Biochemist: Which surface of the target, a bacterial VapC family toxin from a type II toxin-antitoxin system, does this minibinder cover?

The target sequence is: MDKLLLCDTCVIIDYINGNSTLLSDLKERHFILFVNSVIEMELLQGAHDKEELKKIGQKLNTFRRLEISQDILYIATTLIRKYSLSHNMQLPDSVIAATASVYDVPLLTYNTRDFKYIPDVKILKPSQVD

The 68-residue starting design is: MKTMEELAKEYYERGLDPSLTYAELLALAREFVEEGKKILEAGGYSPEDADIFRRGQGALKAIENSYQ

Co-folded model of the target and the binder:
């Protein structure tokens, strides 16, 4: 089982809201948990007031960050060209998938349907890291 | 000669050693590139080996990003 994970927005929302111990348990098991800037921006954009924005920022400081390179953006563009019409691929998902692919780290997500059709991305459900 | 798969697995496992300094990790990543190129040349630049080589470089870069 890989020790490095890219954590999708949906998984981090549950963590921030106190609805799951998944990520704290993974940290105790010495997993290294990553976000990229797209995931971070999605979380911050979801804040309803300054208090929530501060809370989200504090929780995000417990994650490591994967840099979005120009190569990642080129791959994301290729994914959009290939899957936008067939699978309604959205811009954030293309960059998240490309990040997971370039760094060869599994993407931890509840939304496997949104990513499973992408051939070069390892997708893990929370139940699969147990 | 190691397969590309064996090389990538070895270097990933070595890269996860918590005793490595950042400088030692960078040196390890450079060594992976040097050894991987030899395997690519010997195998005629097969698409399968090229993909494993790319993924191995990506994985080591993820480890580099885990350092502060």

Structural biologist: The binder's third helix lies across a patch that includes the target's strand residues Ile32, Arg64 and Leu66, Tyr103 in a helix, and the acidic loop residues Asp104 and Asp120. All structures and outcomes here are computed, and none has been tested by experiment. Each round mutates the best design so far, which we call the template.

Biochemist: Explain what valine in place of Arg54 does to binding. That third-helix arginine only grazes the target's Ser101 and Val102.

Structural biologist: It is predicted to impair binding. The variant has no reliable placement on the target, a loss that such faint contacts don't explain.

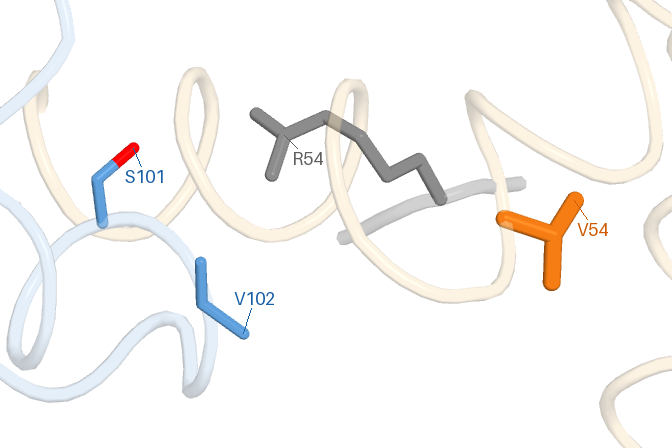
Valine in place of binder Arg54, overlaid on the template's pose, with the old side chain gray, the new one orange, and target Ser101 and Val102 blue. The close-ups each come from a single predicted structure, whose polar contacts are dashed; the discussion ignores those that don't recur across predictions.

Biochemist: The binder's Ala62 rests against the target's Tyr103. Does methionine in place of Ala62 improve binding?

Structural biologist: No, predicted binding gets worse, and the docking becomes uncertain. Alanine lets a helix approach closely, and there may be no room here for a long side chain.

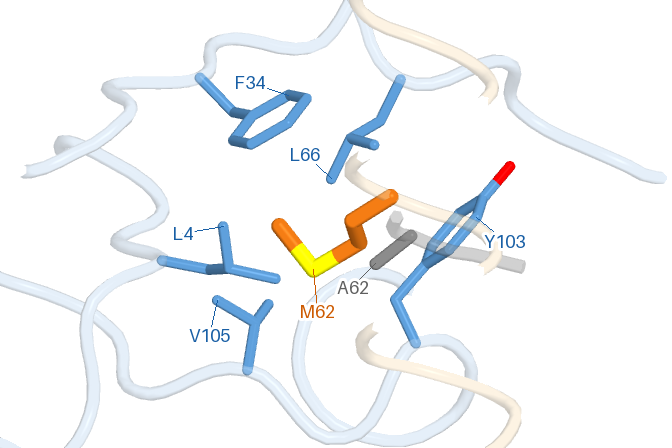
Methionine in place of binder Ala62, with target Leu4, Phe34, Leu66, Tyr103 and Val105.

Biochemist: Lys61 of the binder also leans on Tyr103. Is phenylalanine in place of Lys61 expected to increase affinity?

Structural biologist: No, a decrease is expected, with no dependable bound arrangement. Aromatic rings can stack, but perhaps a flexible lysine fits against this tyrosine in a way that a rigid ring cannot.

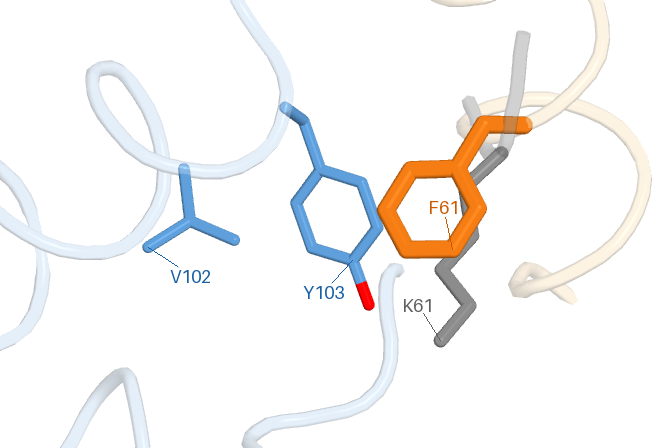
Phenylalanine in place of binder Lys61, with target Val102 and Tyr103.

Biochemist: The binder's Ser66 touches the target's Ile32, and its backbone hydrogen-bonds to the target's Arg64. Is glutamine in place of Ser66 bad news?

Structural biologist: Yes, the prediction is bad news for binding. No clear binding geometry emerges. A backbone hydrogen bond needs a close approach, which a larger side chain may disturb.

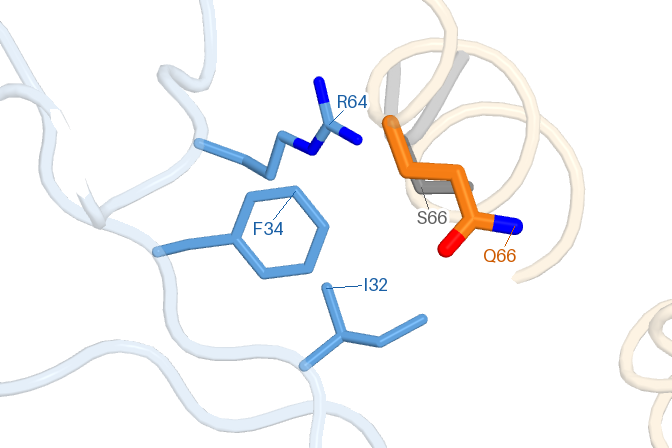
Glutamine in place of binder Ser66, with target Ile32, Phe34 and Arg64.

Biochemist: The binder's Ala59 makes a backbone-to-backbone hydrogen bond with Tyr103. With methionine in place of Ala59, is binding tighter or looser than the template's?

Structural biologist: Looser, as modelled, and the complex is poorly defined. Methionine has the same backbone groups, so I suspect its greasy side chain is a poor match for the polar surroundings near the target's Asp104.

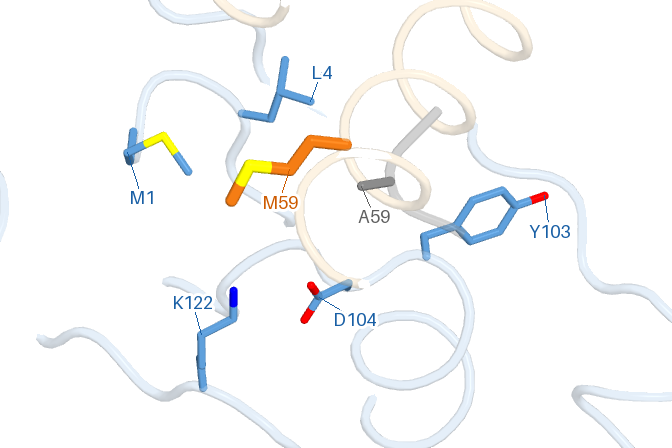
Methionine in place of binder Ala59, with target Met1, Leu4, Tyr103, Asp104 and Lys122.

Biochemist: Return to the binder's light touch on Ser101 and Val102. Explain what alanine in place of Arg54 does.

Structural biologist: It impairs computed binding and leaves the binder without a convincing position. Alanine is small and favors helices, so valine's branching is unlikely to be the whole story. Losing the arginine itself seems to matter.

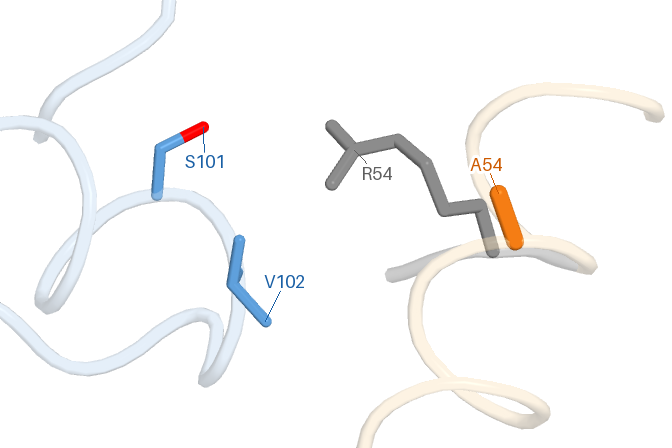
Alanine in place of binder Arg54, overlaid on the template's pose, with target Ser101 and Val102.

Biochemist: At that same lightly contacting position, does tryptophan in place of Arg54 improve binding?

Structural biologist: No, it makes predicted binding worse, again without a trustworthy complex. Bulk apparently cannot substitute for arginine's charge or its flexible, polar reach.

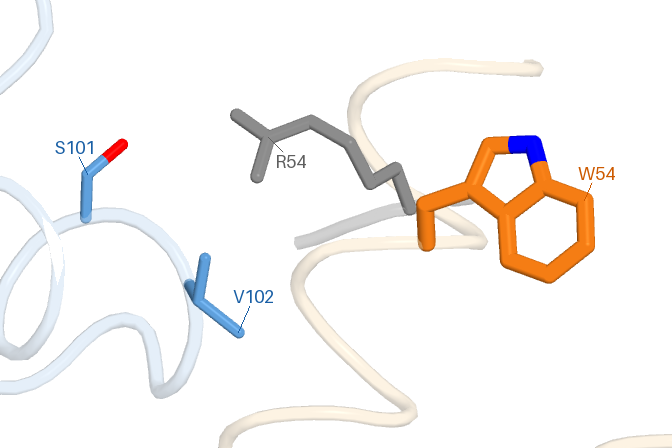
Tryptophan in place of binder Arg54, with target Ser101 and Val102.

Biochemist: Is valine in place of Ala62, the binder's small residue against Tyr103, expected to raise affinity?

Structural biologist: No, affinity is expected to fall, and the placement is unreliable. Together with methionine, this suggests a snug spot that resists even modest enlargement. Valine is also less comfortable in a helix.

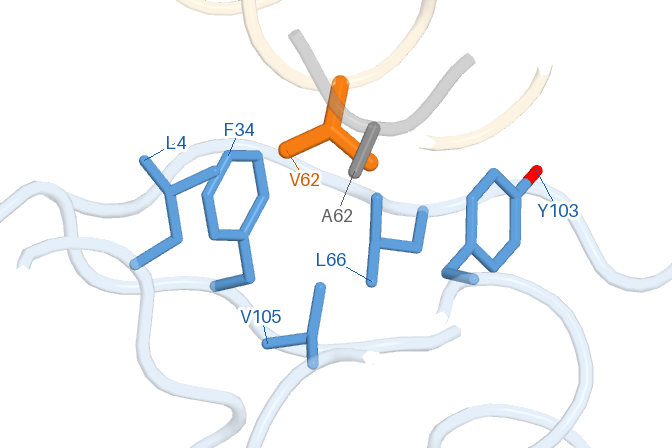
Valine in place of binder Ala62, with target Leu4, Phe34, Leu66, Tyr103 and Val105.

Biochemist: Near the end of the third helix, the binder's Asn65 sits against the target's Leu66. Is glutamine in place of Asn65 bad news?

Structural biologist: No, it's good news for predicted binding, and this becomes the template. Gln65 keeps the Leu66 contact, adds packing against the target's Glu67 and Tyr103, and hydrogen-bonds to Tyr103 and the Glu67 backbone. The extra methylene probably brings the amide within reach of those partners. The gain comes even though the binder's Asp51 now lies near the like-charged target Asp120.

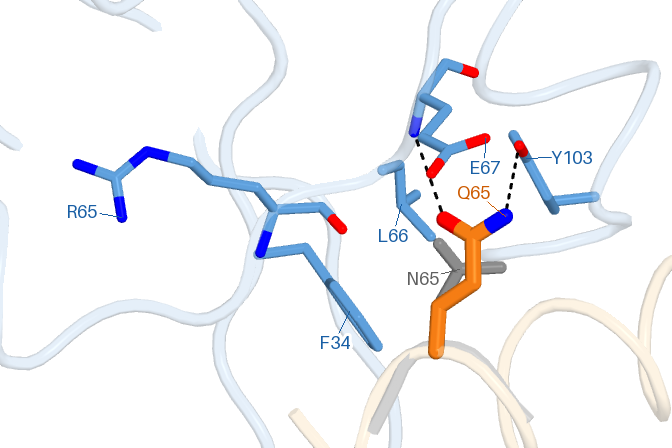
Glutamine in place of binder Asn65, with target Phe34, Arg65, Leu66, Glu67 and Tyr103.

Biochemist: Arg30, in the binder's second helix, has no lasting contact with the target. Does glutamate in place of Arg30 give tighter or looser binding than the template?

Structural biologist: Much tighter, according to the prediction, so it is carried forward along with Gln65. Glu30 makes no lasting contact either, although Leu16 in the binder's first helix now rests on the target's Lys3. The charge reversal might act through the binder's fold or longer-range electrostatics, but the contacts leave so large a gain unexplained.

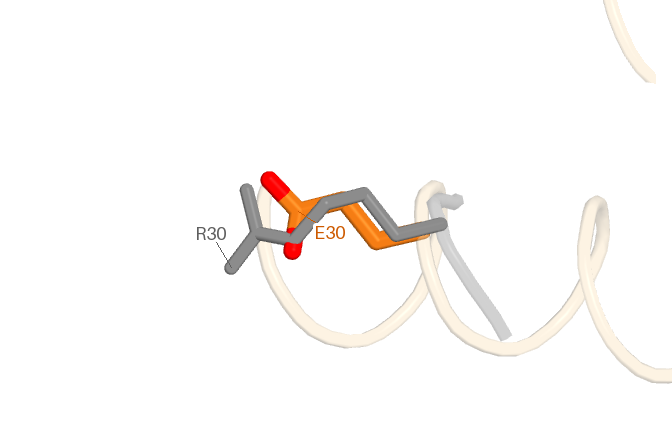
Glutamate in place of binder Arg30, with no target residue close enough to be drawn.

Biochemist: In this template, the binder's Arg54 hydrogen-bonds to the backbone of the target's Ser101. Explain what glutamine in place of Arg54 does.

Structural biologist: It severely impairs modelled binding. Gln54 has no stable hold on the target, and the contact between the binder's Leu16 and Lys3 disappears, while the binder's Gln68 comes to lie on the target's Arg64. Glutamine can donate hydrogen bonds, but it is shorter and neutral, so it may fail to anchor this part of the helix.

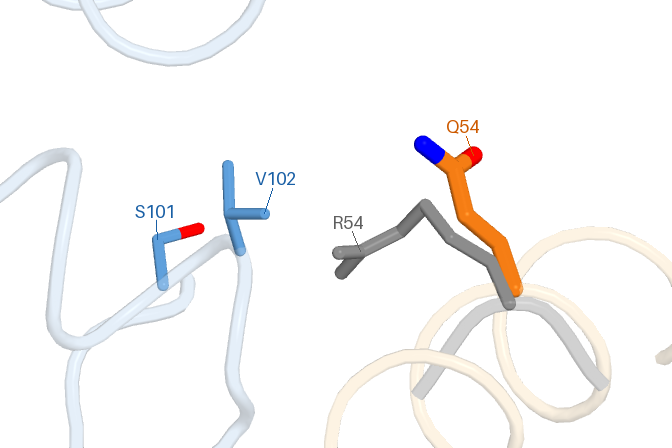
Glutamine in place of binder Arg54, with target Ser101 and Val102.

Biochemist: The binder's Ser66 now touches both Ile32 and Phe34 of the target, and keeps its backbone bond to Arg64. Does glutamate in place of Ser66 improve binding?

Structural biologist: No, computed binding is far worse, with no credible docked structure. Pairing with Arg64 might look attractive, but glutamate probably crowds the site and puts a charge against hydrophobic side chains.

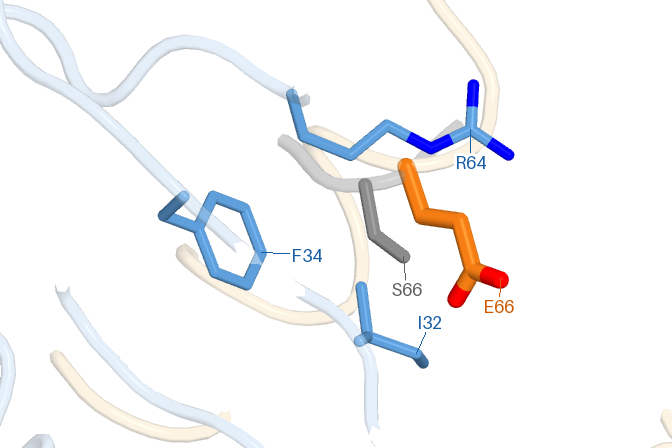
Glutamate in place of binder Ser66, with target Ile32, Phe34 and Arg64.

Biochemist: Against those same neighbors, Ile32, Phe34 and Arg64, is tyrosine in place of Ser66 expected to increase affinity?

Structural biologist: No, a large decrease is expected. Tyr66 lies against Ile32 and Arg64 and retains the backbone bond, but loses Phe34. Neutral, acidic and aromatic replacements have all fared worse, which points to serine's small size as the useful property.

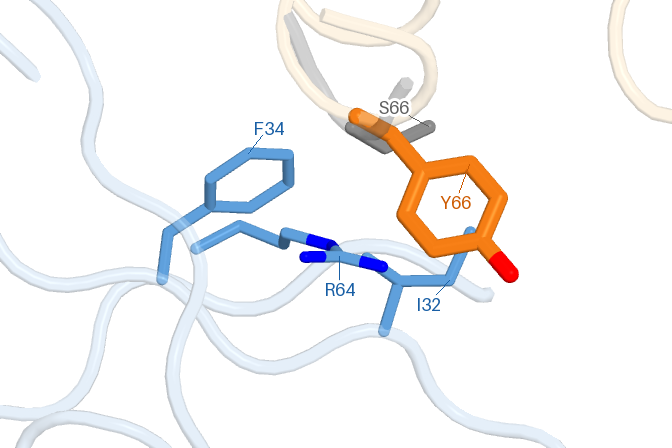
Tyrosine in place of binder Ser66, with target Ile32, Phe34 and Arg64.

Biochemist: The binder's Arg55 nestles against the target's Asp104 and Asp120 and forms salt bridges with both. Is methionine in place of Arg55 bad news?

Structural biologist: Yes, very bad news for predicted binding, and the binder has no well-supported position. Methionine offers a long, flexible chain without the positive charge, so the salt bridges are probably what counts.

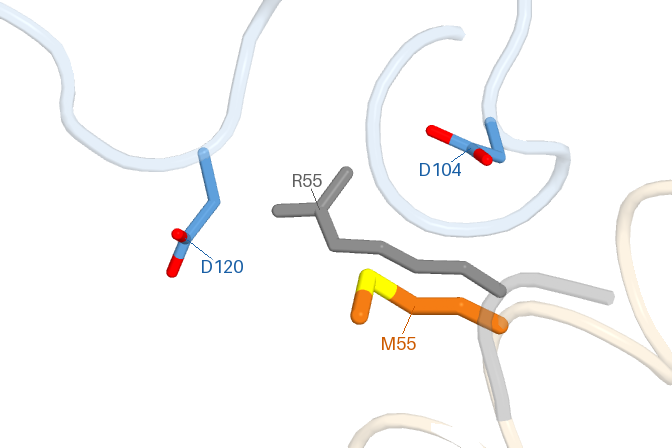
Methionine in place of binder Arg55, with target Asp104 and Asp120.

Biochemist: The binder's Ala59 still has its backbone bond to Tyr103. Does arginine in place of Ala59 make binding tighter or looser than the template's?

Structural biologist: Tighter, in the model, and it joins Glu30 and Gln65 in the template. Arg59 keeps the backbone bond, lies against Asp104 and forms a salt bridge with it. The binder's Tyr12 also gains contact with the target's Leu4. A long side chain evidently fits, so charge likely separates this result from methionine's, though that was on an earlier template.

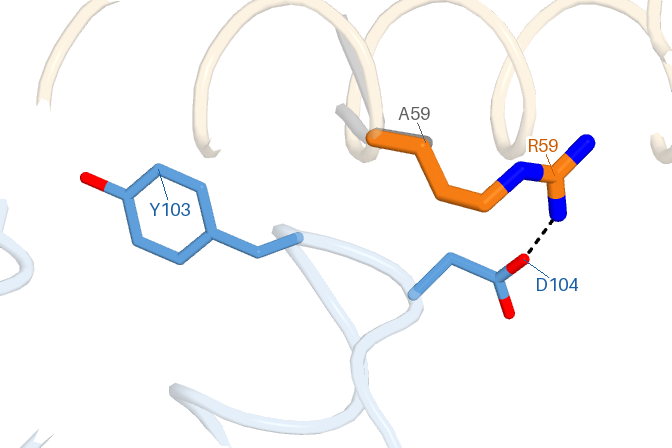
Arginine in place of binder Ala59, with target Tyr103 and Asp104.

Biochemist: Explain what phenylalanine in place of Arg54 does, given that the arginine still bonds to the target's Ser101 backbone.

Structural biologist: It greatly weakens predicted binding, and the bound arrangement is in doubt. Phenylalanine's side chain cannot donate that hydrogen bond. All the replacements at this position are consistent with a need for a long, positively charged donor.

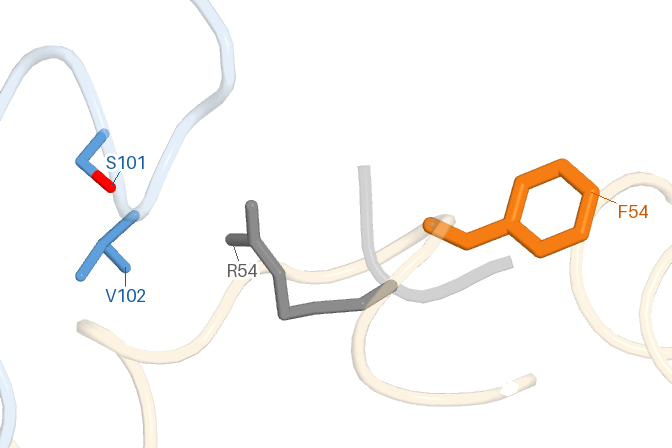
Phenylalanine in place of binder Arg54, overlaid on the template's pose, with target Ser101 and Val102.

Biochemist: In the binder's first helix, Leu16 rests on the target's Lys3. Does asparagine in place of Leu16 improve binding?

Structural biologist: No, modelled binding is worse. Asn16 merely brushes the target's Leu4. The binder's Tyr12 trades its hydrogen bond to the Lys3 backbone for one to the target's Asp2, and the binder's Ile63 loses contact with Leu4. The binder's Gln68 gains a bond to the backbone of the target's Arg65, but that doesn't compensate. Leucine's nonpolar surface probably helps seat this edge by lying along the lysine's hydrocarbon chain.

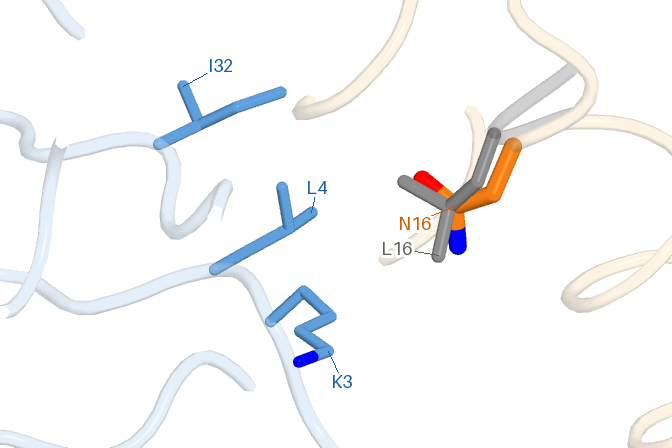
Asparagine in place of binder Leu16, with target Lys3, Leu4 and Ile32.

Biochemist: Which design comes out best overall?

Structural biologist: The one with glutamate in place of Arg30, arginine in place of Ala59 and glutamine in place of Asn65. Its predicted binding is far better than the starting design's, and its interface is modelled with confidence.

Its sequence is: MKTMEELAKEYYERGLDPSLTYAELLALAEEFVEEGKKILEAGGYSPEDADIFRRGQGRLKAIEQSYQ

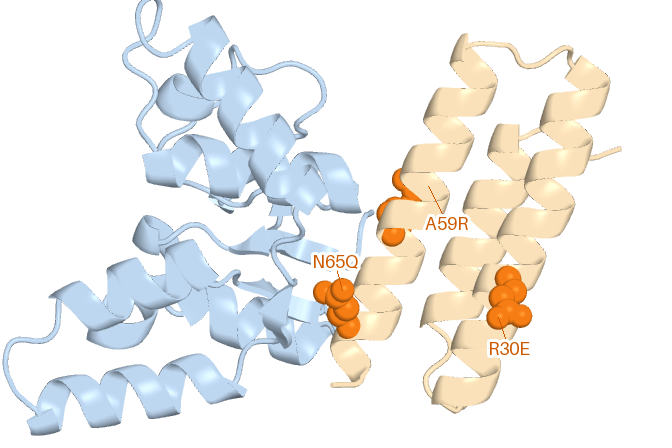
The whole final complex, with the target pale blue, the binder pale orange, and side chains that differ from the start as orange spheres.

Biochemist: So what does this target want from a binder?

Structural biologist: The predictions favor a helix with positive charge facing the target's acidic loops: Arg55 paired with Asp104 and Asp120, and Arg59 with Asp104. They also favor Arg54 reaching the target's Ser101 backbone. Around the target's Tyr103, they prefer the binder's flexible Lys61 and a glutamine at 65, long enough to bond to both that tyrosine and the Glu67 backbone.

Small residues do best at binder positions 62 and 66, with alanine against the target's Phe34 and Tyr103, and serine against Ile32, Phe34 and Arg64. At the edge, the binder's Tyr12, Leu16 and Ile63 cover the target's Lys3 and Leu4, though only Leu16 is probed directly. Away from the interface, glutamate is favored over arginine at binder position 30, for reasons that remain unclear.

The predictions argue against replacing the binder's Arg54 or Arg55 with neutral residues, enlarging 62 or 66, putting methionine at 59 or phenylalanine at 61, and trading Leu16 for a short, polar side chain.